The target is a sigma-70 family RNA polymerase sigma factor from Planctomycetota: MRETGGYLSSRQKELLELLDKSGADLYALLTRLTLREEVAEELMQELFIKLNNSRGAGNIANLNAYARRAAINLAFDWRRSQKRTVLTMGQAGEPVSTEDSPLRKLIHTEELTETLDAVGRLKKSSREVLVMRYLQQESYDNIAEQLGKTSHQVRALCSRAIRNLRNILGSNEHKSSNKEIHNVANR

The starting design is a 65-residue minibinder: MTEEELRALMNKKFLSQPGLEELKEFFKELEEEFKDSPELMKLIEKIKKQILSFFELVAIVQGKI

Predicted complex (target, then binder):
């Protein structure tokens, strides 16, 4: 029913409107979560296919909320598969700094990658809320409206997400507590 | 400059993995260049906060805040 022999379906018209209004924001979200433009481009295509196959958003606001959640999950699905199949060093998704960059830049890249990987290990609802609140800077009220939750529920999910994230990274921090002894020359 | 072009410019800057001070200088230059466009300034502020939030999240989870 989605193809009409040269005419756009109602669903296809909704998707085109979404992409016209929000496509750049969705692409930017994907690039920041993957740190690689070529991956974000592939995930935008997967997102479009997923949205085209989904049923009944009803209106543009519901479709936008669904699209954001789908984009977040696609990005973290990619990060998880990246860890399983990363044998090719030059395609790890890290931006390559060629600026003779300070060690501070290098440290931030590793810390950011580690944090994003840990976010991917959160439960779906915690991951979605954390990304919206802390990485998209959306208010609790806007997140609640987009996710069909109360503001109180969103605040609780945020608090739990941060706690869980610290626990995940605290396990790694136990191993890296020796970093206080390491000098900045450690790659 | 269009909003799409501005988003792409700021996104590419983030992906270059600049130091925080370099990034803040970049934002100041953008704000000065587009100070007479309320719509572009609003977009700059939104994206600036989003980009800086990555540094804040890292600090939060490392217990530095």
């Amino acid at each position: 029913m989605r193809e009409t022999g040269g005419y756009l379906s109602s669903r296809q018209k909704e998707l085109l409107e979404l992409l016209d209004k929000s496509g750049a924001d969705l692409y930017a979200l994907l690039t920041r979560l993957t740190l690689r433009e070529e991956v974000a481009e592939e995930l935008m295509q997967e997102l479009f296919i997923k949205l085209n196959n989904s049923r009944g958003a009803g209106n543009i606001a519901n479709l936008n909320a669904y699209a954001r959640r789908a984009a977040i999950n696609l990005a973290f699905d990619w990060r998880r598969s990246q860890k399983r199949t990363v044998l090719t060093m030059g395609q790890a998704g890290e931006p390559v700094s060629t600026e003779d960059s300070p060690l501070r830049k290098l440290i931030h890249t590793e810390e950011l990658t580690e944090t994003l990987d840990a976010v991917g290990r959160l439960k779906k609802s915690s991951r979605e809320v954390l990304v919206m609140r802390y990485l998209q800077q959306e208010s609790y009220d806007n997140i609640a409206e987009q996710l069909g939750k109360t503001s109180h529920q969103v605040r609780a999910l945020c608090s739990r997400a941060i706690r869980n994230l610290r626990n995940i990274l605290g396990s790694n921090e136990h191993k890296s507590s020796n970093k206080e002894i390491h000098n900045v020359a450690n790659r | 400059m269009t909003e799409e072009e501005l988003r792409a410019l700021m996104n590419k800057k983030f992906l270059s993995q600049p130091g925080l001070e370099e990034l803040k200088e970049f934002f100041k230059e953008l704000e000065e260049e587009f100070k007479d466009s309320p719509e572009l300034m609003k977009l700059i502020e939104k994206i600036k906060k989003q980009i800086l939030s990555f540094f804040e999240l890292v600090a939060i989870v490392q217990g530095k805040i």

The site is largely helical, with a nonpolar surface that includes target Leu112, Leu116, Leu135, Leu165 and Leu169, alongside the charged Asp25, Arg32 and Glu111. The binder covers it mainly with helix 3, assisted by helix 1 and the loop that follows it. All structures and binding effects described here come from computation, not experiment.

If V61L is introduced into the starting design, binding is predicted to weaken. Val61, in helix 3, rests against target Leu165 and Leu169. Leucine keeps both and reaches Ile162, but the binder loses distant contacts with target Ala24 and Arg32, suggesting that the longer side chain shifts its seating. The starting design remains the current lead.

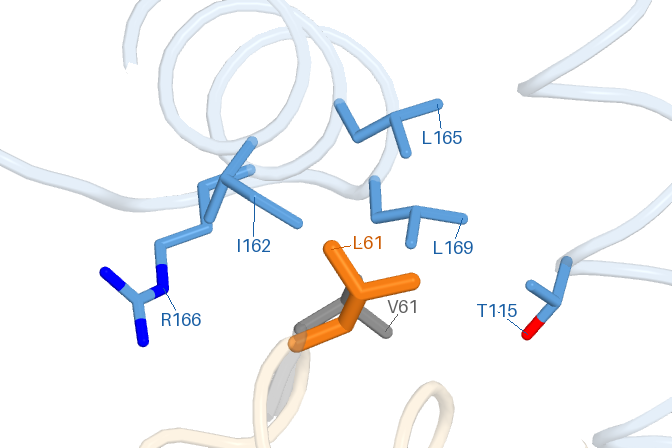
V61L near target Ile162, Leu165 and Leu169, with the old side chain in gray, the new one in orange and target residues in blue. Throughout, dashed lines are the polar contacts of just the one model drawn; the description keeps to bonds found in a majority of the models.

The I47T/F55Y mutant's predicted affinity rises above that of the current lead, and both replacements are carried forward. Both lie in helix 3. Position 47 only grazes target Arg32 before and after, while Tyr55 gives up the packing of Phe55 against target His108 and just brushes Leu112. Elsewhere, binder Gln17, Gln50 and Leu57 gain packing, while Asn11 and Phe54 lose contacts. The benefit may come from this resettling, and cannot be assigned to either replacement alone.

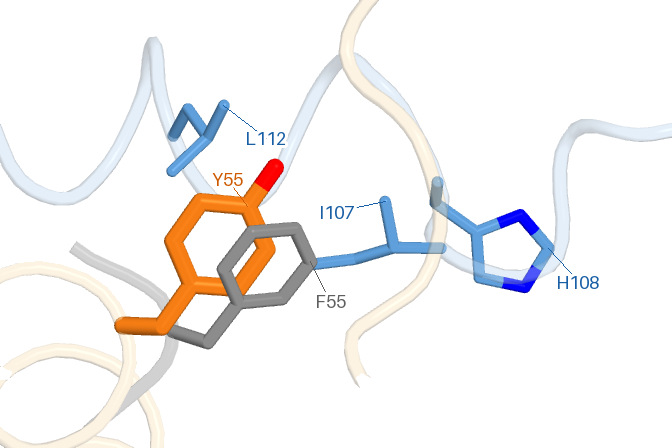
F55Y with target Ile107, His108 and Leu112.

Were the current lead to take on F54S/K64E, the expected result would be a loss of binding strength. Phe54 in helix 3 lies against target Leu112, Leu116 and Leu135, a nonpolar patch that the small, polar serine hardly reaches. In the binder's C-terminal loop, Lys64 forms a salt bridge with target Glu111 that glutamate cannot make. Either loss could contribute, and neither replacement is kept.

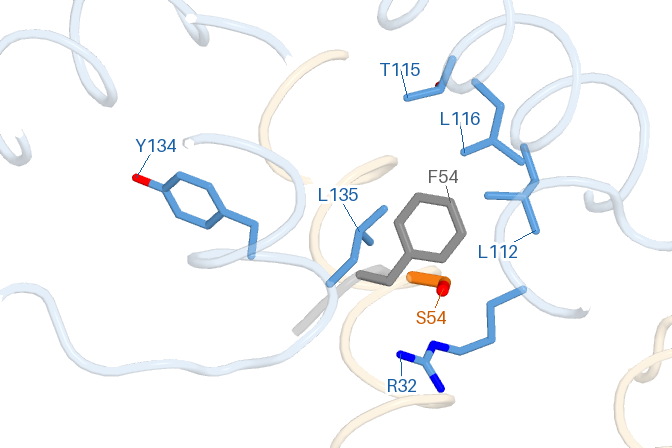
F54S with target residues including Leu112, Leu116 and Leu135.

For F14P/K64R, the computed consequence for complex formation is a large loss. In the current lead, Phe14 of helix 1 contacts target Arg32 and Leu35, and Lys64 pairs with target Glu111. The mutant cannot be placed reliably on the target, so its contacts are unknown, and it is set aside. Proline removes the aromatic ring and lacks the backbone NH that helices use, making it a plausible cause, although this mutant alone cannot separate the two replacements.

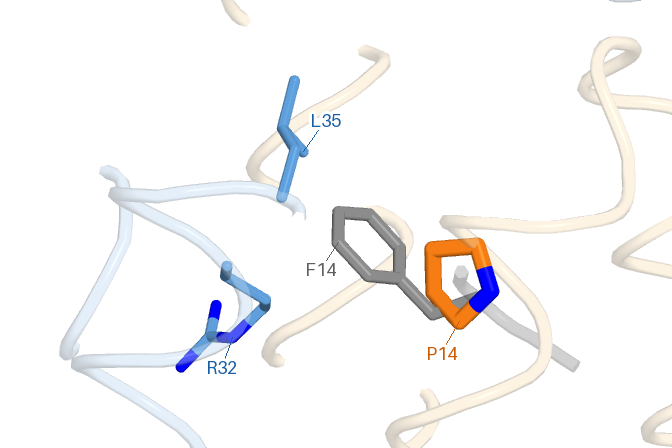
F14P with target Arg32 and Leu35.

If K64R is introduced by itself, modelled binding improves, and this mutant becomes the current lead. Arg64 makes the same salt bridge to target Glu111 as lysine, so the contacts do not explain the gain, though the broader guanidinium group may meet the carboxylate more favorably. The result also points to F14P as the source of the preceding loss.

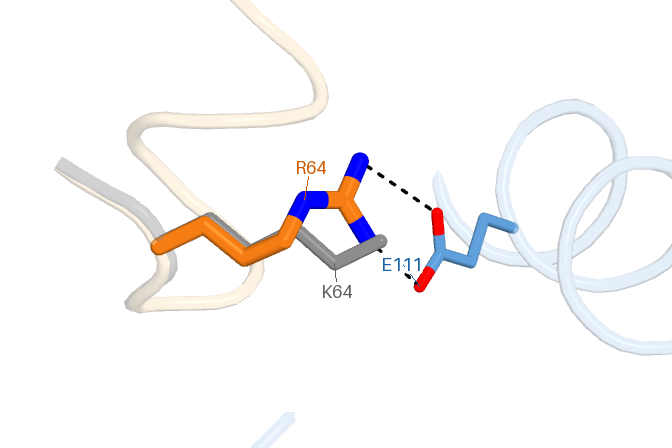
K64R with target Glu111.

The G19A mutant's affinity is expected to stay level with that of the current lead. Gly19, in the loop after helix 1, only skims target His108, and alanine makes similarly marginal contact with target Arg104. The position appears too peripheral for an added methyl group to matter, and glycine is retained.

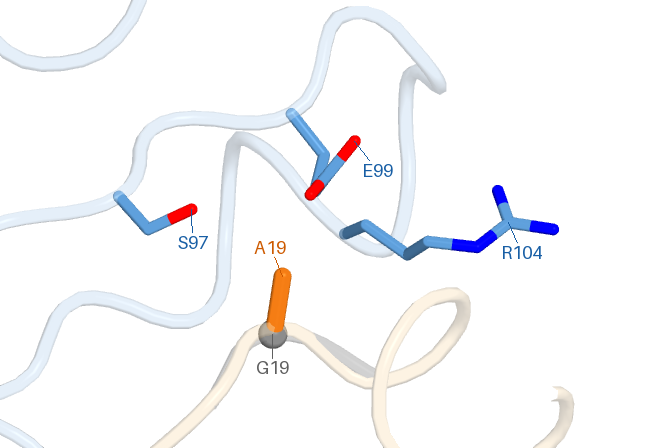
G19A with target Ser97, Glu99 and Arg104, the previous binder superimposed on the new pose.

Were the binder to take on S53L, there would be essentially no change in predicted binding. Ser53 in helix 3 hydrogen-bonds to target Gln137 and the backbone of Tyr134. Leucine gives up those bonds but packs against both residues, and new contacts appear elsewhere, including binder Lys49 against target Gln137. Added packing may offset the lost polar interactions. Ser53 stays.

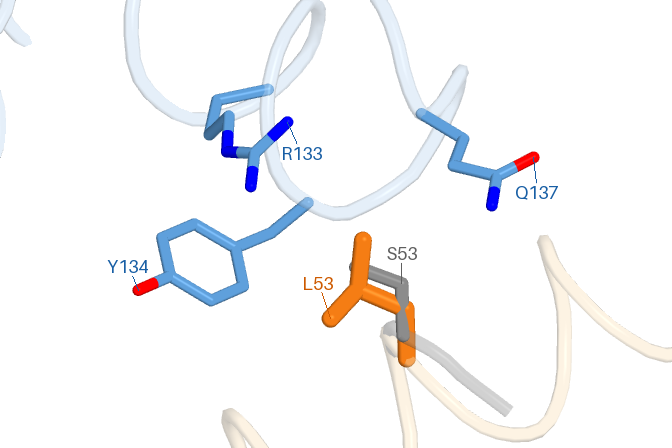
S53L with target Arg133, Tyr134 and Gln137.

Q50W brings a large loss in computed binding. Gln50, in helix 3, hydrogen-bonds to target Arg32 and the backbone of Gln136 while lying against Leu135, Gln136 and Gln137, thereby linking two segments of the target. Tryptophan is left with packing against Arg32 alone, and binder Gln62 also loses its hydrogen bond to target Thr115. The bulky indole seems a poor match for this polar junction and is not adopted.

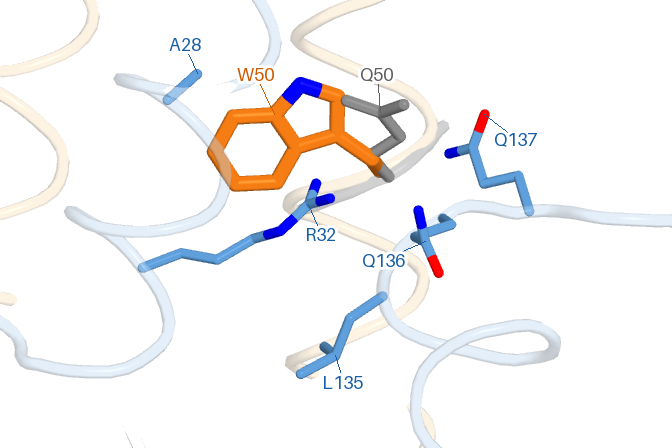
Q50W with target Ala28, Arg32, Leu135, Gln136 and Gln137.

If K46G is introduced, binding is expected to weaken. Lys46 in helix 3 forms a salt bridge with target Asp25, whereas glycine has no stable contact with the target. The missing charge pair is the likely cause, perhaps compounded by glycine's low helix propensity. The current lead keeps Lys46.

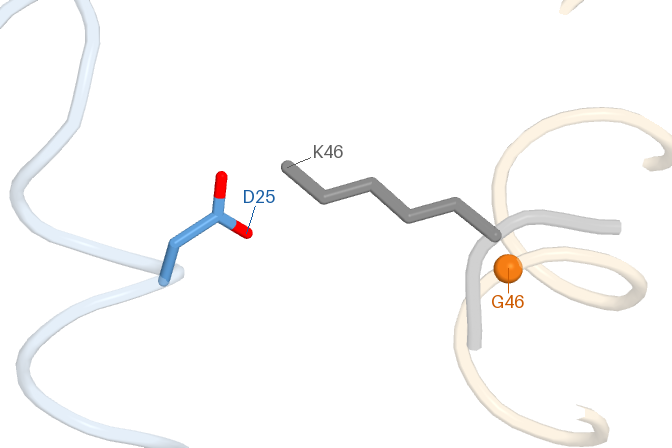
K46G with target Asp25.

The Q17T/G63E mutant's modelled affinity stays about level with that of the current lead. Both positions are in binder loops. Gln17 packs against target Thr109 and Leu112, whereas Thr17 makes a backbone hydrogen bond to target His108. Glu63 rests on target Arg166, which glycine scarcely reached, and binder Tyr55 gains contacts with target His108 and Leu112. These exchanges may balance out, and the pair is not carried forward.

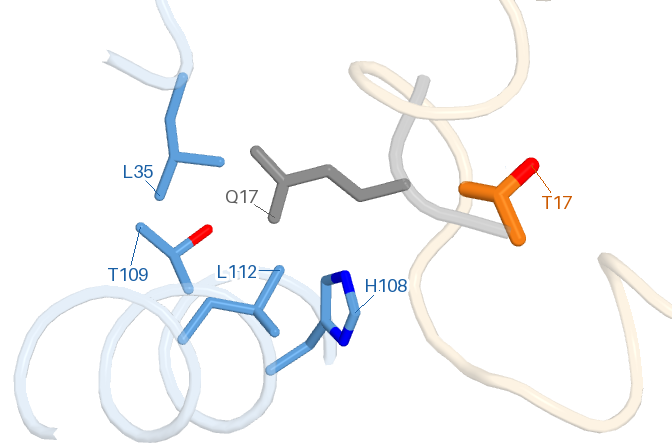
Q17T with target Leu35, His108, Thr109 and Leu112.

Were the current lead to take on Q17K/R64K, the predicted result would be weaker binding. Lys17 still meets target Thr109 but no longer Leu112, and Lys64 preserves the salt bridge to target Glu111. Because R64K undoes an earlier favorable replacement, it could account for the decline, although a contribution from Lys17 cannot be excluded. Neither is kept.

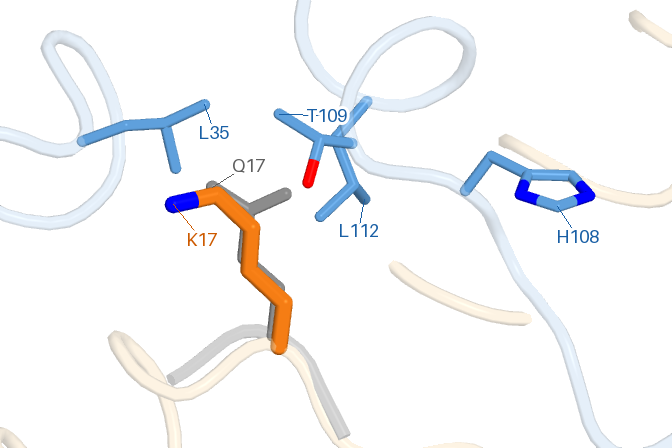
Q17K with target Leu35, His108, Thr109 and Leu112.

For R64E, the computed effect on complex formation is a loss. The salt bridge to target Glu111 disappears, and Glu64 finds no lasting partner, as might be expected near a like charge. Elsewhere the binder gains contacts with target Arg32 but loses some with Leu112 and Gln137. Arg64 is retained, and the series supports a positive charge here, preferably arginine.

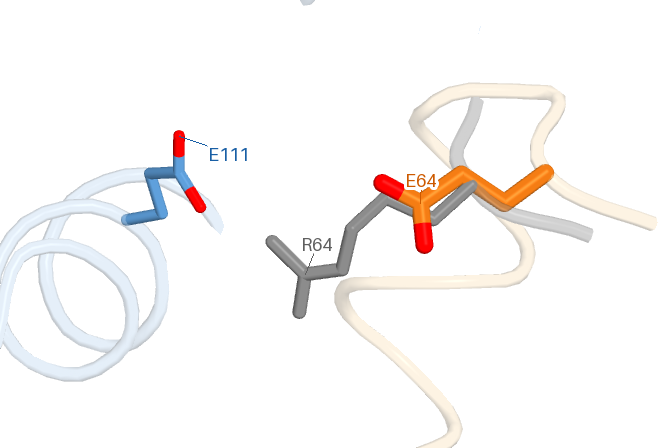
R64E with target Glu111.

If Q17W is introduced, predicted binding stays about the same. Tryptophan keeps the loop's contact with target Thr109 but loses that with Leu112, while binder Lys49 gains packing against target Gln137. Position 17 appears to accommodate a large ring without profiting from it, and the current lead is unchanged.

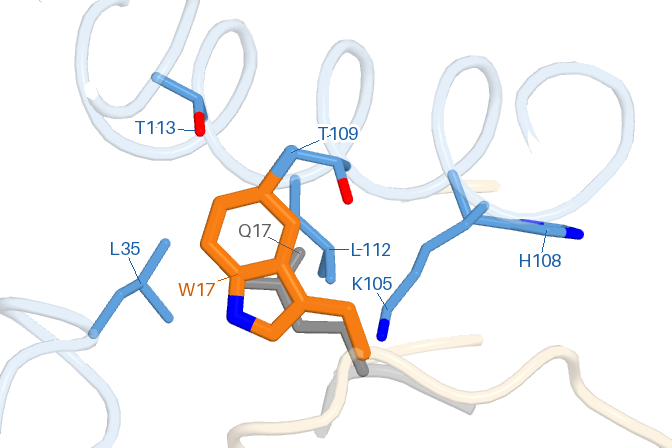
Q17W with target residues including His108, Thr109 and Leu112.

The Q50Y mutant's computed affinity sinks below that of the current lead. Tyrosine packs against target Arg32, Gln136 and Gln137 but makes neither of glutamine's hydrogen bonds, and the bond from binder Gln62 to target Thr115 is again lost. It preserves more packing than tryptophan, which may explain the smaller penalty. Both aromatic mutants suggest that bulk does not substitute for the polar bonds of Gln50, which stays.

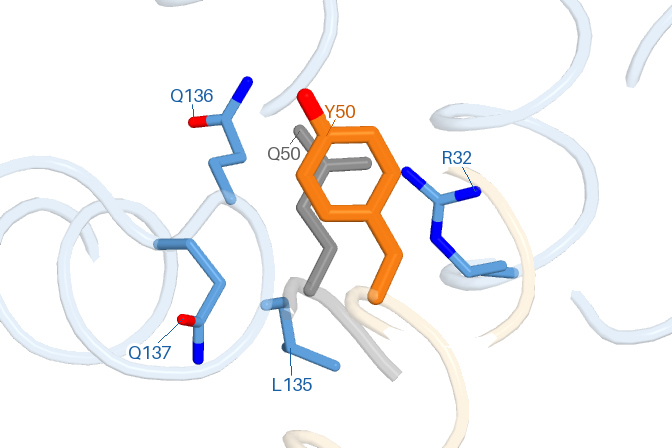
Q50Y with target Arg32, Leu135, Gln136 and Gln137.

Were the binder to take on Q62H, the expected result would be an improvement in binding. Gln62, at the end of helix 3, packs against target Glu111 and hydrogen-bonds to Thr115. Histidine preserves both interactions and adds contact with target Glu114 and Leu169. Its ring probably helps by covering more surface while still offering a hydrogen-bonding nitrogen. The replacement is kept.

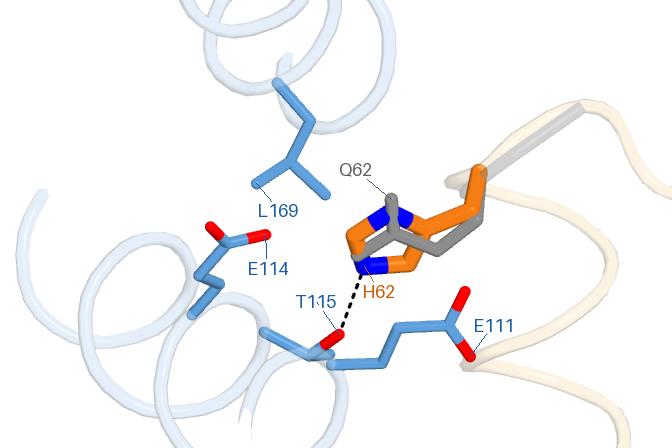
Q62H with target Glu111, Glu114, Thr115 and Leu169.

The best design overall carries I47T/F55Y/Q62H/K64R, has a confidently modelled interface and is predicted to bind far better than the starting design: MTEEELRALMNKKFLSQPGLEELKEFFKELEEEFKDSPELMKLIEKTKKQILSFYELVAIVHGRI

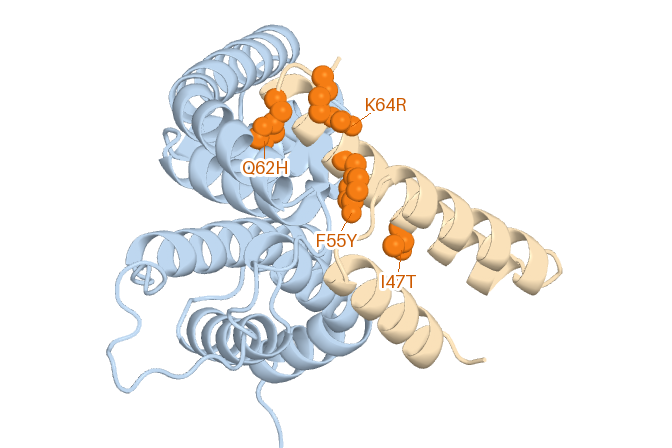
The final complex, with the target in pale blue, the binder in pale orange and side chains that differ from the start as orange spheres.

Against this target, the predictions favor a helix that combines fitted nonpolar side chains with specific polar ones. Binder Phe54, Leu57 and Val61 cover the target's leucine-rich surface, with valine preferred over leucine at 61, while Phe14 and Leu15 of helix 1 cover the region around target Leu35. Position 50 is best served by glutamine, bonded to target Arg32 and the Gln136 backbone, and position 62 by histidine, which adds packing while holding target Thr115. Positive side chains should face the target's acids, with Lys46 at Asp25 and Arg64 at Glu111. Binder Thr47 and Tyr55 are supported only as a pair, and positions 17, 19, 53 and 63 accept some replacements without predicted gain. The predictions argue against large aromatics at 50, glycine at 46, glutamate at 64 and proline at 14, and probably against a small polar residue at 54, although that was examined only in a double mutant.